# Designing a minibinder against an Aerophobetes nucleotidyl transferase domain

An arginine stands on a helix at one end of this site, with a glutamate a turn away. Beyond them lie a strand and a proline-containing stretch rich in nonpolar side chains. The target is a polymerase nucleotidyl transferase domain-containing protein from an Aerophobetes bacterium, and the binder has 72 residues.

Target sequence: MKKKNAISKYLTPNELKALDTLVAKINKMWRGAKFKLFGSKVTGRFDEESDIDVLVLLPCKVTREIENRIVDMVFYINLQFGANISALIFSDEEWNNSPVSVLPIHYFIEKEGISL

Starting binder: MSFIEEVLDILDRYGISDEDIEFVEEYLEERDILDITFDPRTKTIDIDLPNGNTVEIRILGKFVYVKLFDDQ

Computed backbone of the complex, before any changes:
Amino acid sequence: MKKKNAISKYLTPNELKALDTLVAKINKMWRGAKFKLFGSKVTGRFDEESDIDVLVLLPCKVTREIENRIVDMVFYINLQFGANISALIFSDEEWNNSPVSVLPIHYFIEKEGISL
Amino acid sequence: MSFIEEVLDILDRYGISDEDIEFVEEYLEERDILDITFDPRTKTIDIDLPNGNTVEIRILGKFVYVKLFDDQ
């Protein structure tokens, strides 16, 4: 709640509704999921599309089936709200213990991302 | 052009740094690549490996990530 208010400056009410809907759907399916907003909606950068970039950290292994299910959720939410959410999906363990953990994007999101 | 060269060409085209391109090259050189598919709408390269395994490479602005799906 407070974190959503802190980021509402860069999100329209419609975009915030879309984000809330995604978070609620994922939390219903995978209790204990964590979310971080990153990218242009946090930094105010304007060099690319105005996506809502969200890191999704699941408490379980992210299989291709789980990945596809979340991608489908994102697709239908984007269609329903006219939003442009882009989800980056990892298990909490993969995020911290796999090749991605040494790439600049990991450092960037950990340093500047906003926990939802 | 090899599959790896195609991947590196895509990353270069999108402005990924030489250092990150080299990381991706080294990561892929250890793997037997069967096919690649690039979706420019999501800026995602899907790489098919043996045994139904896949690697996902995604471009996010100037950043890139690599993710292995080995749940076979």

Every structure and binding outcome described here is computed, not measured. Each step mutates the reference, meaning the best design so far, and is compared with it.

## The binder's fourth strand

What does F63K do? Predicted binding is much weaker, and no reliable complex emerges. In the reference, the binder's F63 rests against the target's P104, I105 and F108, a nonpolar patch that probably offers little to a charged lysine.

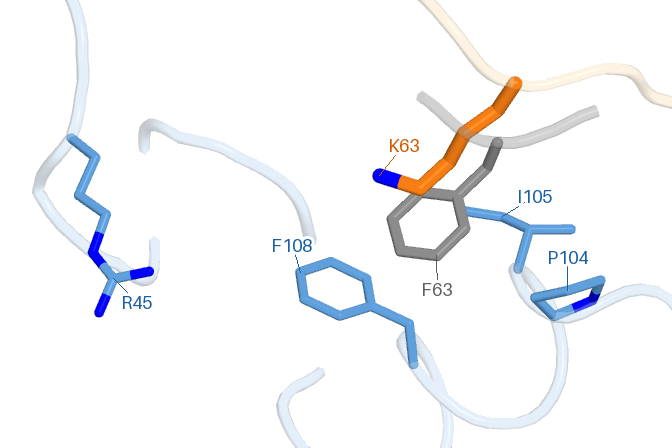
F63K beside the target's P104, I105 and F108, with the old side chain gray, the new one orange and target residues blue. These views use one predicted model apiece and draw its polar contacts as dashes; the text follows the consensus of the predictions, so the two can differ.

How do K43Y, V64S and D71I fare together? They come out behind in the prediction, with no dependable placement. The binder's K43 has no steady partner, and its V64 only grazes the target's L103 and I105. Its D71, in a loop, touches the target's T63 and hydrogen-bonds to the backbone of R64, which an isoleucine side chain cannot do. Any of the three could be responsible.

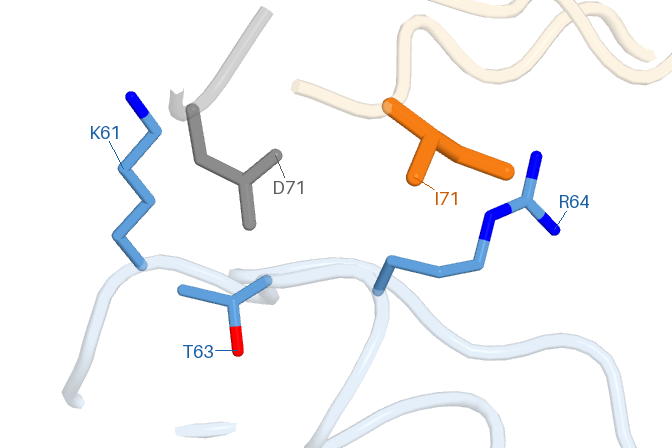
D71I, overlaid on the reference pose, near the target's K61, T63 and R64.

What about D46Y, V66F and K67D? The trio is predicted to diminish binding sharply, leaving the pose uncertain. The mutations remove the binder's D46 salt bridge to the target's R64 and put an acid where its K67 pairs with the target's E67. V66F also adds bulk where valine just brushes the target's V100 and L103.

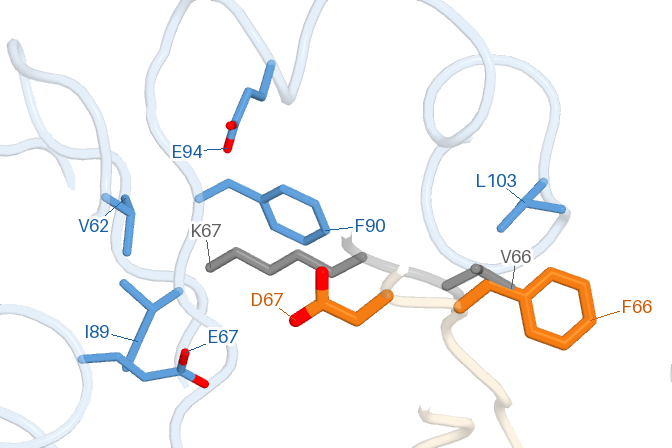
K67D and V66F near the target's E67, I89, F90 and L103.

And F63P with Y65M and V66L? This set is expected to reduce affinity greatly, and gives no trustworthy pose. Proline lacks the backbone NH used in strand pairing, so it may distort the binder's sheet. Methionine gives up the ring that the binder's Y65 lays against the target's L88 and F90.

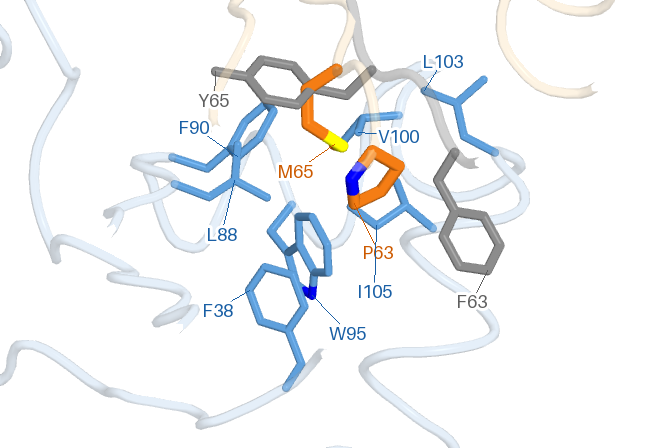
Y65M and F63P near the target's L88, F90 and I105.

## The second helix, the sheet and the tail

What follows from D20E, L60V and F69W? Predicted binding is stronger, and this design becomes the reference. On the binder's fourth strand, W69 keeps phenylalanine's contacts with the target's T63, R64 and E67 and also reaches V62. On the third strand, V60 adds the target's F38 to L88 and I105, while the helical E20 still meets the target's P104.

Broader nonpolar contact may explain the gain, though no mutation can yet be singled out. It comes despite the binder's E56 losing a salt bridge to the target's R64, and its D71 leaving the target's T63.

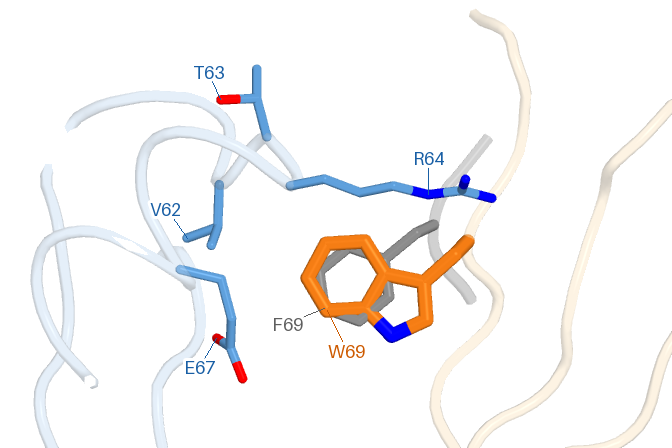
F69W among the target's V62, T63, R64 and E67.

Where do G52Q, V60Y and F63V lead? The variant falls behind in the prediction. The binder's Y60 gains a hydrogen bond to the target's D53 but leaves L88, and its smaller V63 no longer reaches the target's F108. Position 52 has no steady partner either way. The new polar bond may not repay the lost nonpolar contact.

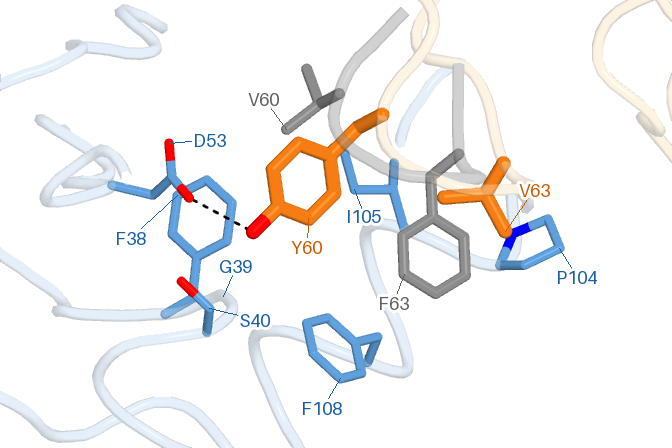
V60Y and F63V near the target's F38, D53, I105 and F108.

What is the effect of V60I, F63E and W69F? They are expected to reduce affinity. The binder's I60 loses the target's F38, and its F69 loses the target's V62. Its E63 trades the target's P104 for F46 and sets a charge against I105 and F108. New salt bridges, from the binder's K43 and D46 to the target's E48 and R64 respectively, apparently do not compensate.

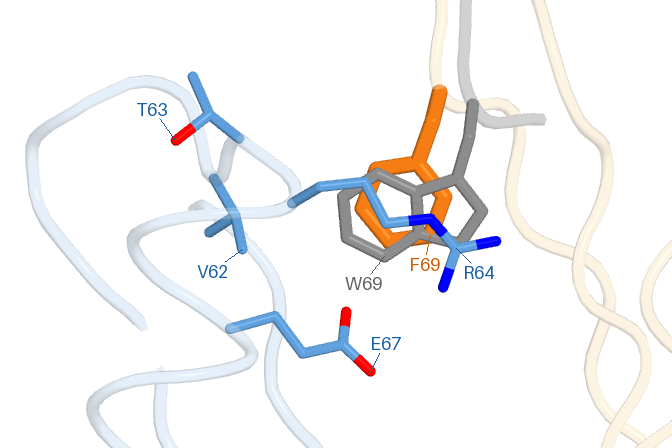
W69F beside the target's V62, T63, R64 and E67.

Does Q72M matter? Predicted binding is essentially unchanged, so the reference stays. The binder's terminal glutamine only skims the target's K61, and methionine finds no lasting partner.

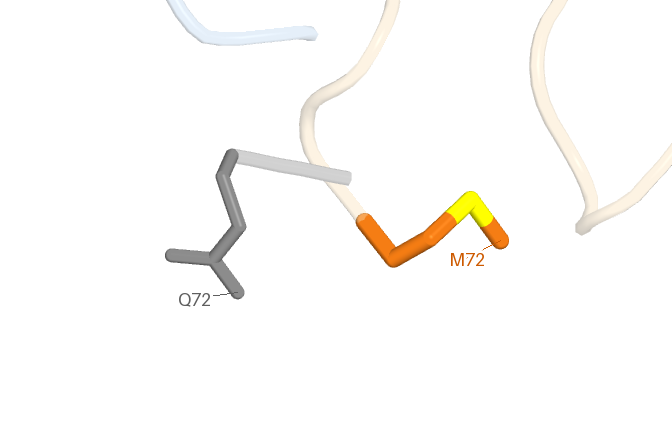
Q72M, with the old binder overlaid on the new pose and no target residue close enough to draw.

What happens with W69E? It is predicted to diminish binding severely, and the binder has no reliable placement. Glutamate might seem a match for the target's R64, but the target's E67 is also close. Losing the broad ring that covers these residues, along with V62 and T63, probably matters too.

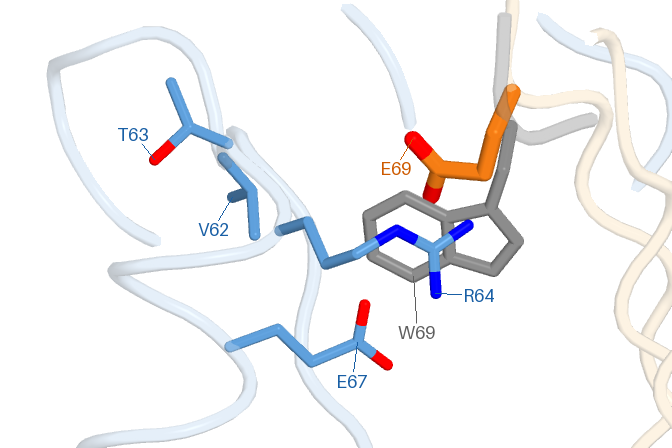
W69E near the target's V62, T63, R64 and E67.

How does E20D compare? Predicted binding is weaker. Both acids touch the target's P104, so the contacts do not explain the difference. Glutamate's longer reach or greater preference for helices may help, and the result suggests that D20E contributed to the earlier gain.

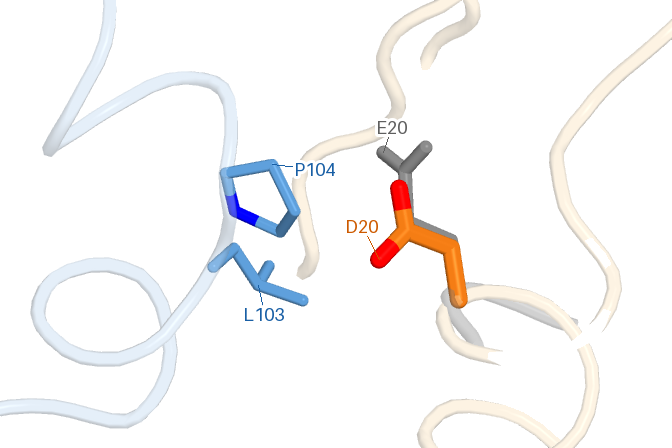
E20D beside the target's L103 and P104.

What do F23I, T54R and D70E bring? Together they are expected to reduce affinity. On the binder's helix, I23 keeps the target's L103 but loses P99 and V102. The binder's R54 puts a positive charge near the target's R64, and its E70 lacks aspartate's salt bridge to the target's K61. Each is a plausible cost, although the binder's V66 now meets the target's P99.

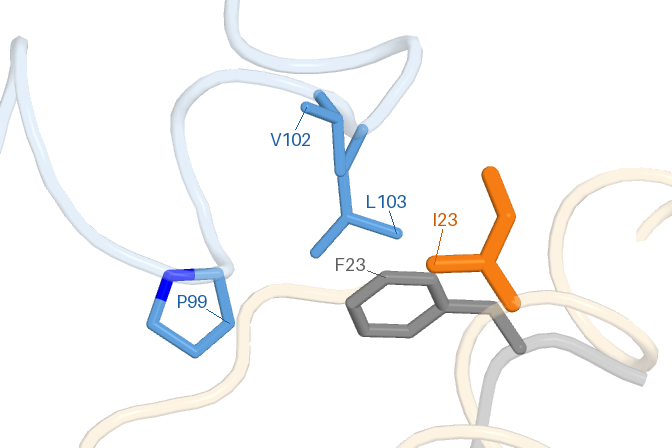
F23I near the target's P99, V102 and L103.

And E20D, V60I and K67A combined? They come out far behind in the prediction, without a credible pose. Alanine cannot reproduce the binder's K67 salt bridge to the target's E67, its hydrogen bond to the I89 backbone or its contact with E94. E20D is unfavorable even alone, however, so alanine cannot take all the blame.

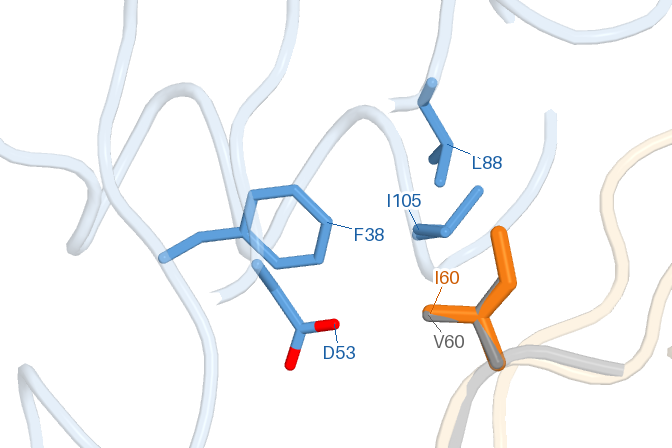
V60I, overlaid on the reference pose, near the target's F38, L88 and I105.

## The third and fourth strands and their surroundings

What does V64M change? It is predicted to boost binding and is carried into the new reference. The binder's valine only grazes the target's L103 and I105, whereas methionine settles against L103. The longer, flexible nonpolar side chain probably closes a gap.

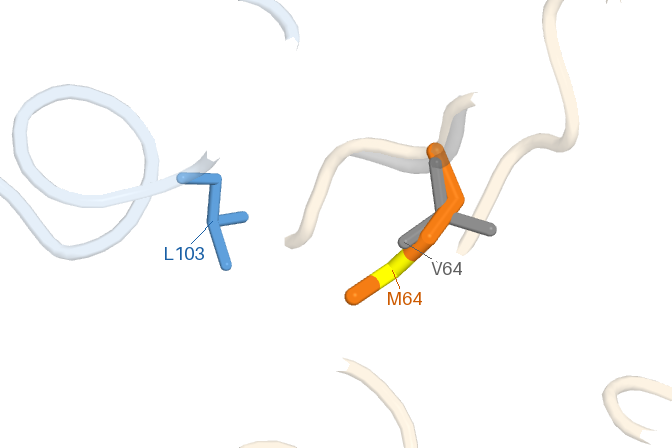
V64M beside the target's L103.

How do N53R, F63M and M64R perform? Predicted binding is far weaker, with no well-defined complex. The binder's position 53 lies near the target's R64, so an arginine there risks repulsion. Another arginine replaces the methionine lying against the target's L103, and F63M removes a ring from the neighboring patch. Their effects cannot be separated.

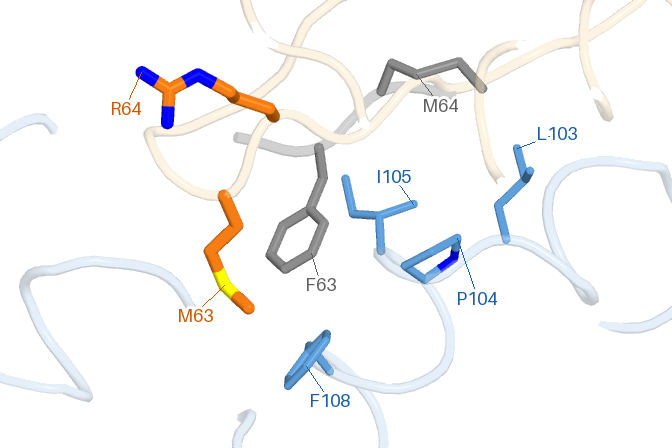
F63M and M64R, overlaid on the reference pose, near the target's L103, P104, I105 and F108.

What comes of E20Q, V60I and Y65H? They are expected to reduce affinity substantially. The binder's Q20 still touches the target's P104, and its H65 still meets the target's L88 and F90, while its I60 loses the target's F38. So small a change in contacts hardly explains the drop, though histidine may suit this nonpolar surface less well than tyrosine.

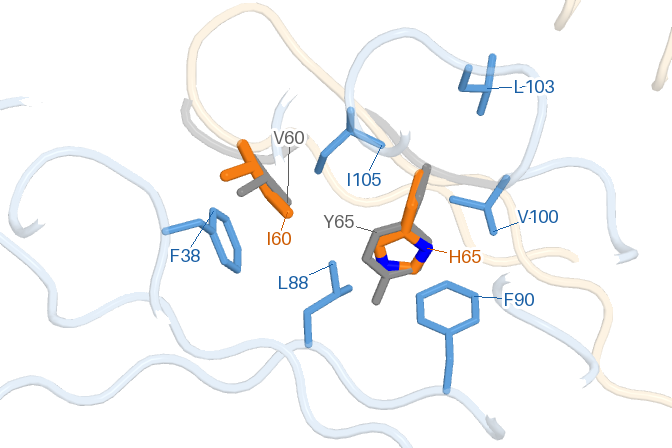
Y65H and V60I near the target's F38, L88, F90 and I105.

What does K67E do on its own? Predicted binding is much weaker, and the pose becomes unreliable. The binder's lysine pairs with the target's E67, donates a hydrogen bond to the I89 backbone and lies against F90 and E94. Glutamate cannot donate that bond and is probably repelled by the target's acids, consistent with the earlier variants lacking this lysine.

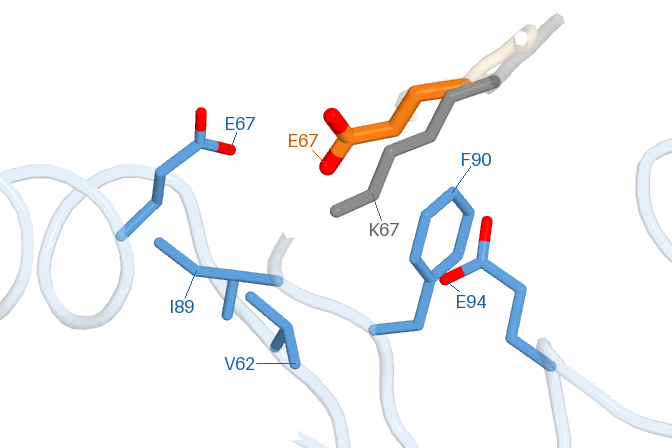
K67E, overlaid on the reference pose, near the target's E67, I89, F90 and E94.

What about G52Y, E56N and F63W? This combination lands far behind in the prediction. The binder's Y52 lacks the backbone hydrogen bond that glycine now makes to the target's R64. Its N56 removes a like charge near the target's E67 but gains no partner. Its W63 keeps the target's P104, I105 and F108, so any cost from the larger ring is not evident in the contacts.

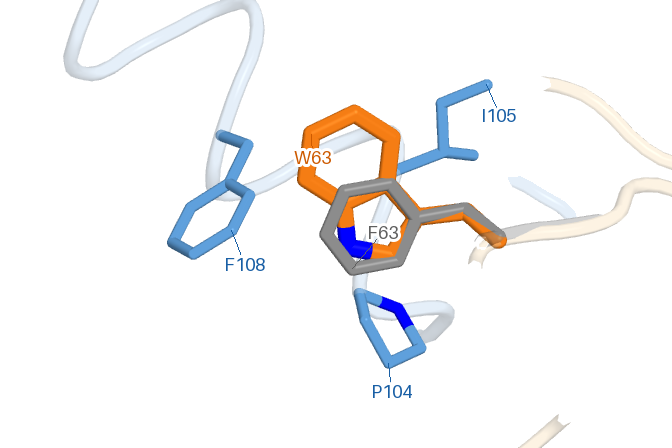
F63W against the target's P104, I105 and F108.

How do R31Y, T37V and F63L fare? They are expected to enhance affinity, and all three enter the reference. The binder's positions 31, in a loop, and 37, on the first strand, have no steady target contact before or after. Its L63 keeps only the target's I105, and its V60 loses the target's F38. Contacts therefore do not explain the gain, which might arise within the binder's own fold.

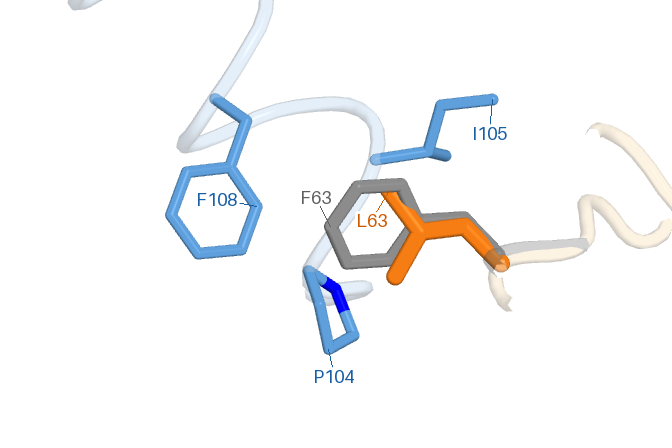
F63L near the target's P104, I105 and F108.

## The whole interface

This last reference is the best design overall, carrying D20E, R31Y, T37V, L60V, F63L, V64M and F69W. Its predicted binding is far stronger than the starting binder's, and its interface is modelled with confidence.

Final binder: MSFIEEVLDILDRYGISDEEIEFVEEYLEEYDILDIVFDPRTKTIDIDLPNGNTVEIRIVGKLMYVKLWDDQ

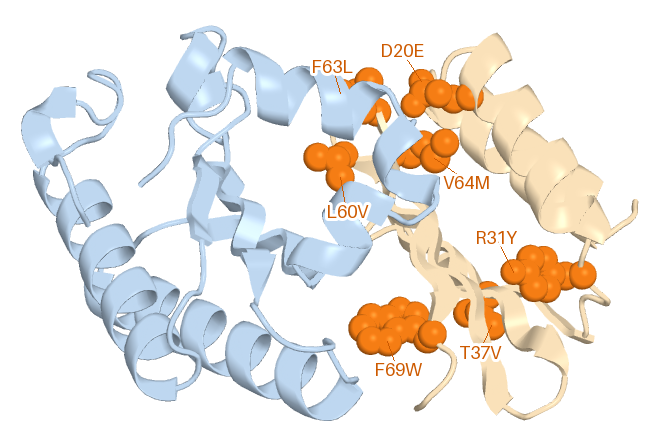
The final complex, with the target pale blue, the binder pale orange and side chains that differ from the start as orange spheres.

What does this target want from a binder? The predictions favor a largely nonpolar face with a few well-placed polar groups. Single mutations give the clearest evidence: tryptophan over glutamate at binder position 69, covering the target's V62, T63, R64 and E67; lysine at 67, bonding to the target's I89 backbone beside F90; methionine at 64, against the target's L103; and glutamate over aspartate at 20, beside the target's P104.

Less directly, they favor the binder's V60 and L63 against the target's I105, its Y65 over the target's L88, F90 and V100, and its F23 across the target's P99, V102 and L103. The binder's Y27, against the target's P99, and its R58, hydrogen-bonded to the target's S86 and A87 backbone, persist but remain untested.

The predictions argue against acids at binder positions 67 and 69 and lysine at 63. More tentatively, they disfavor other charges or proline at 63, polar side chains at 64, and added positive charge near the target's R64.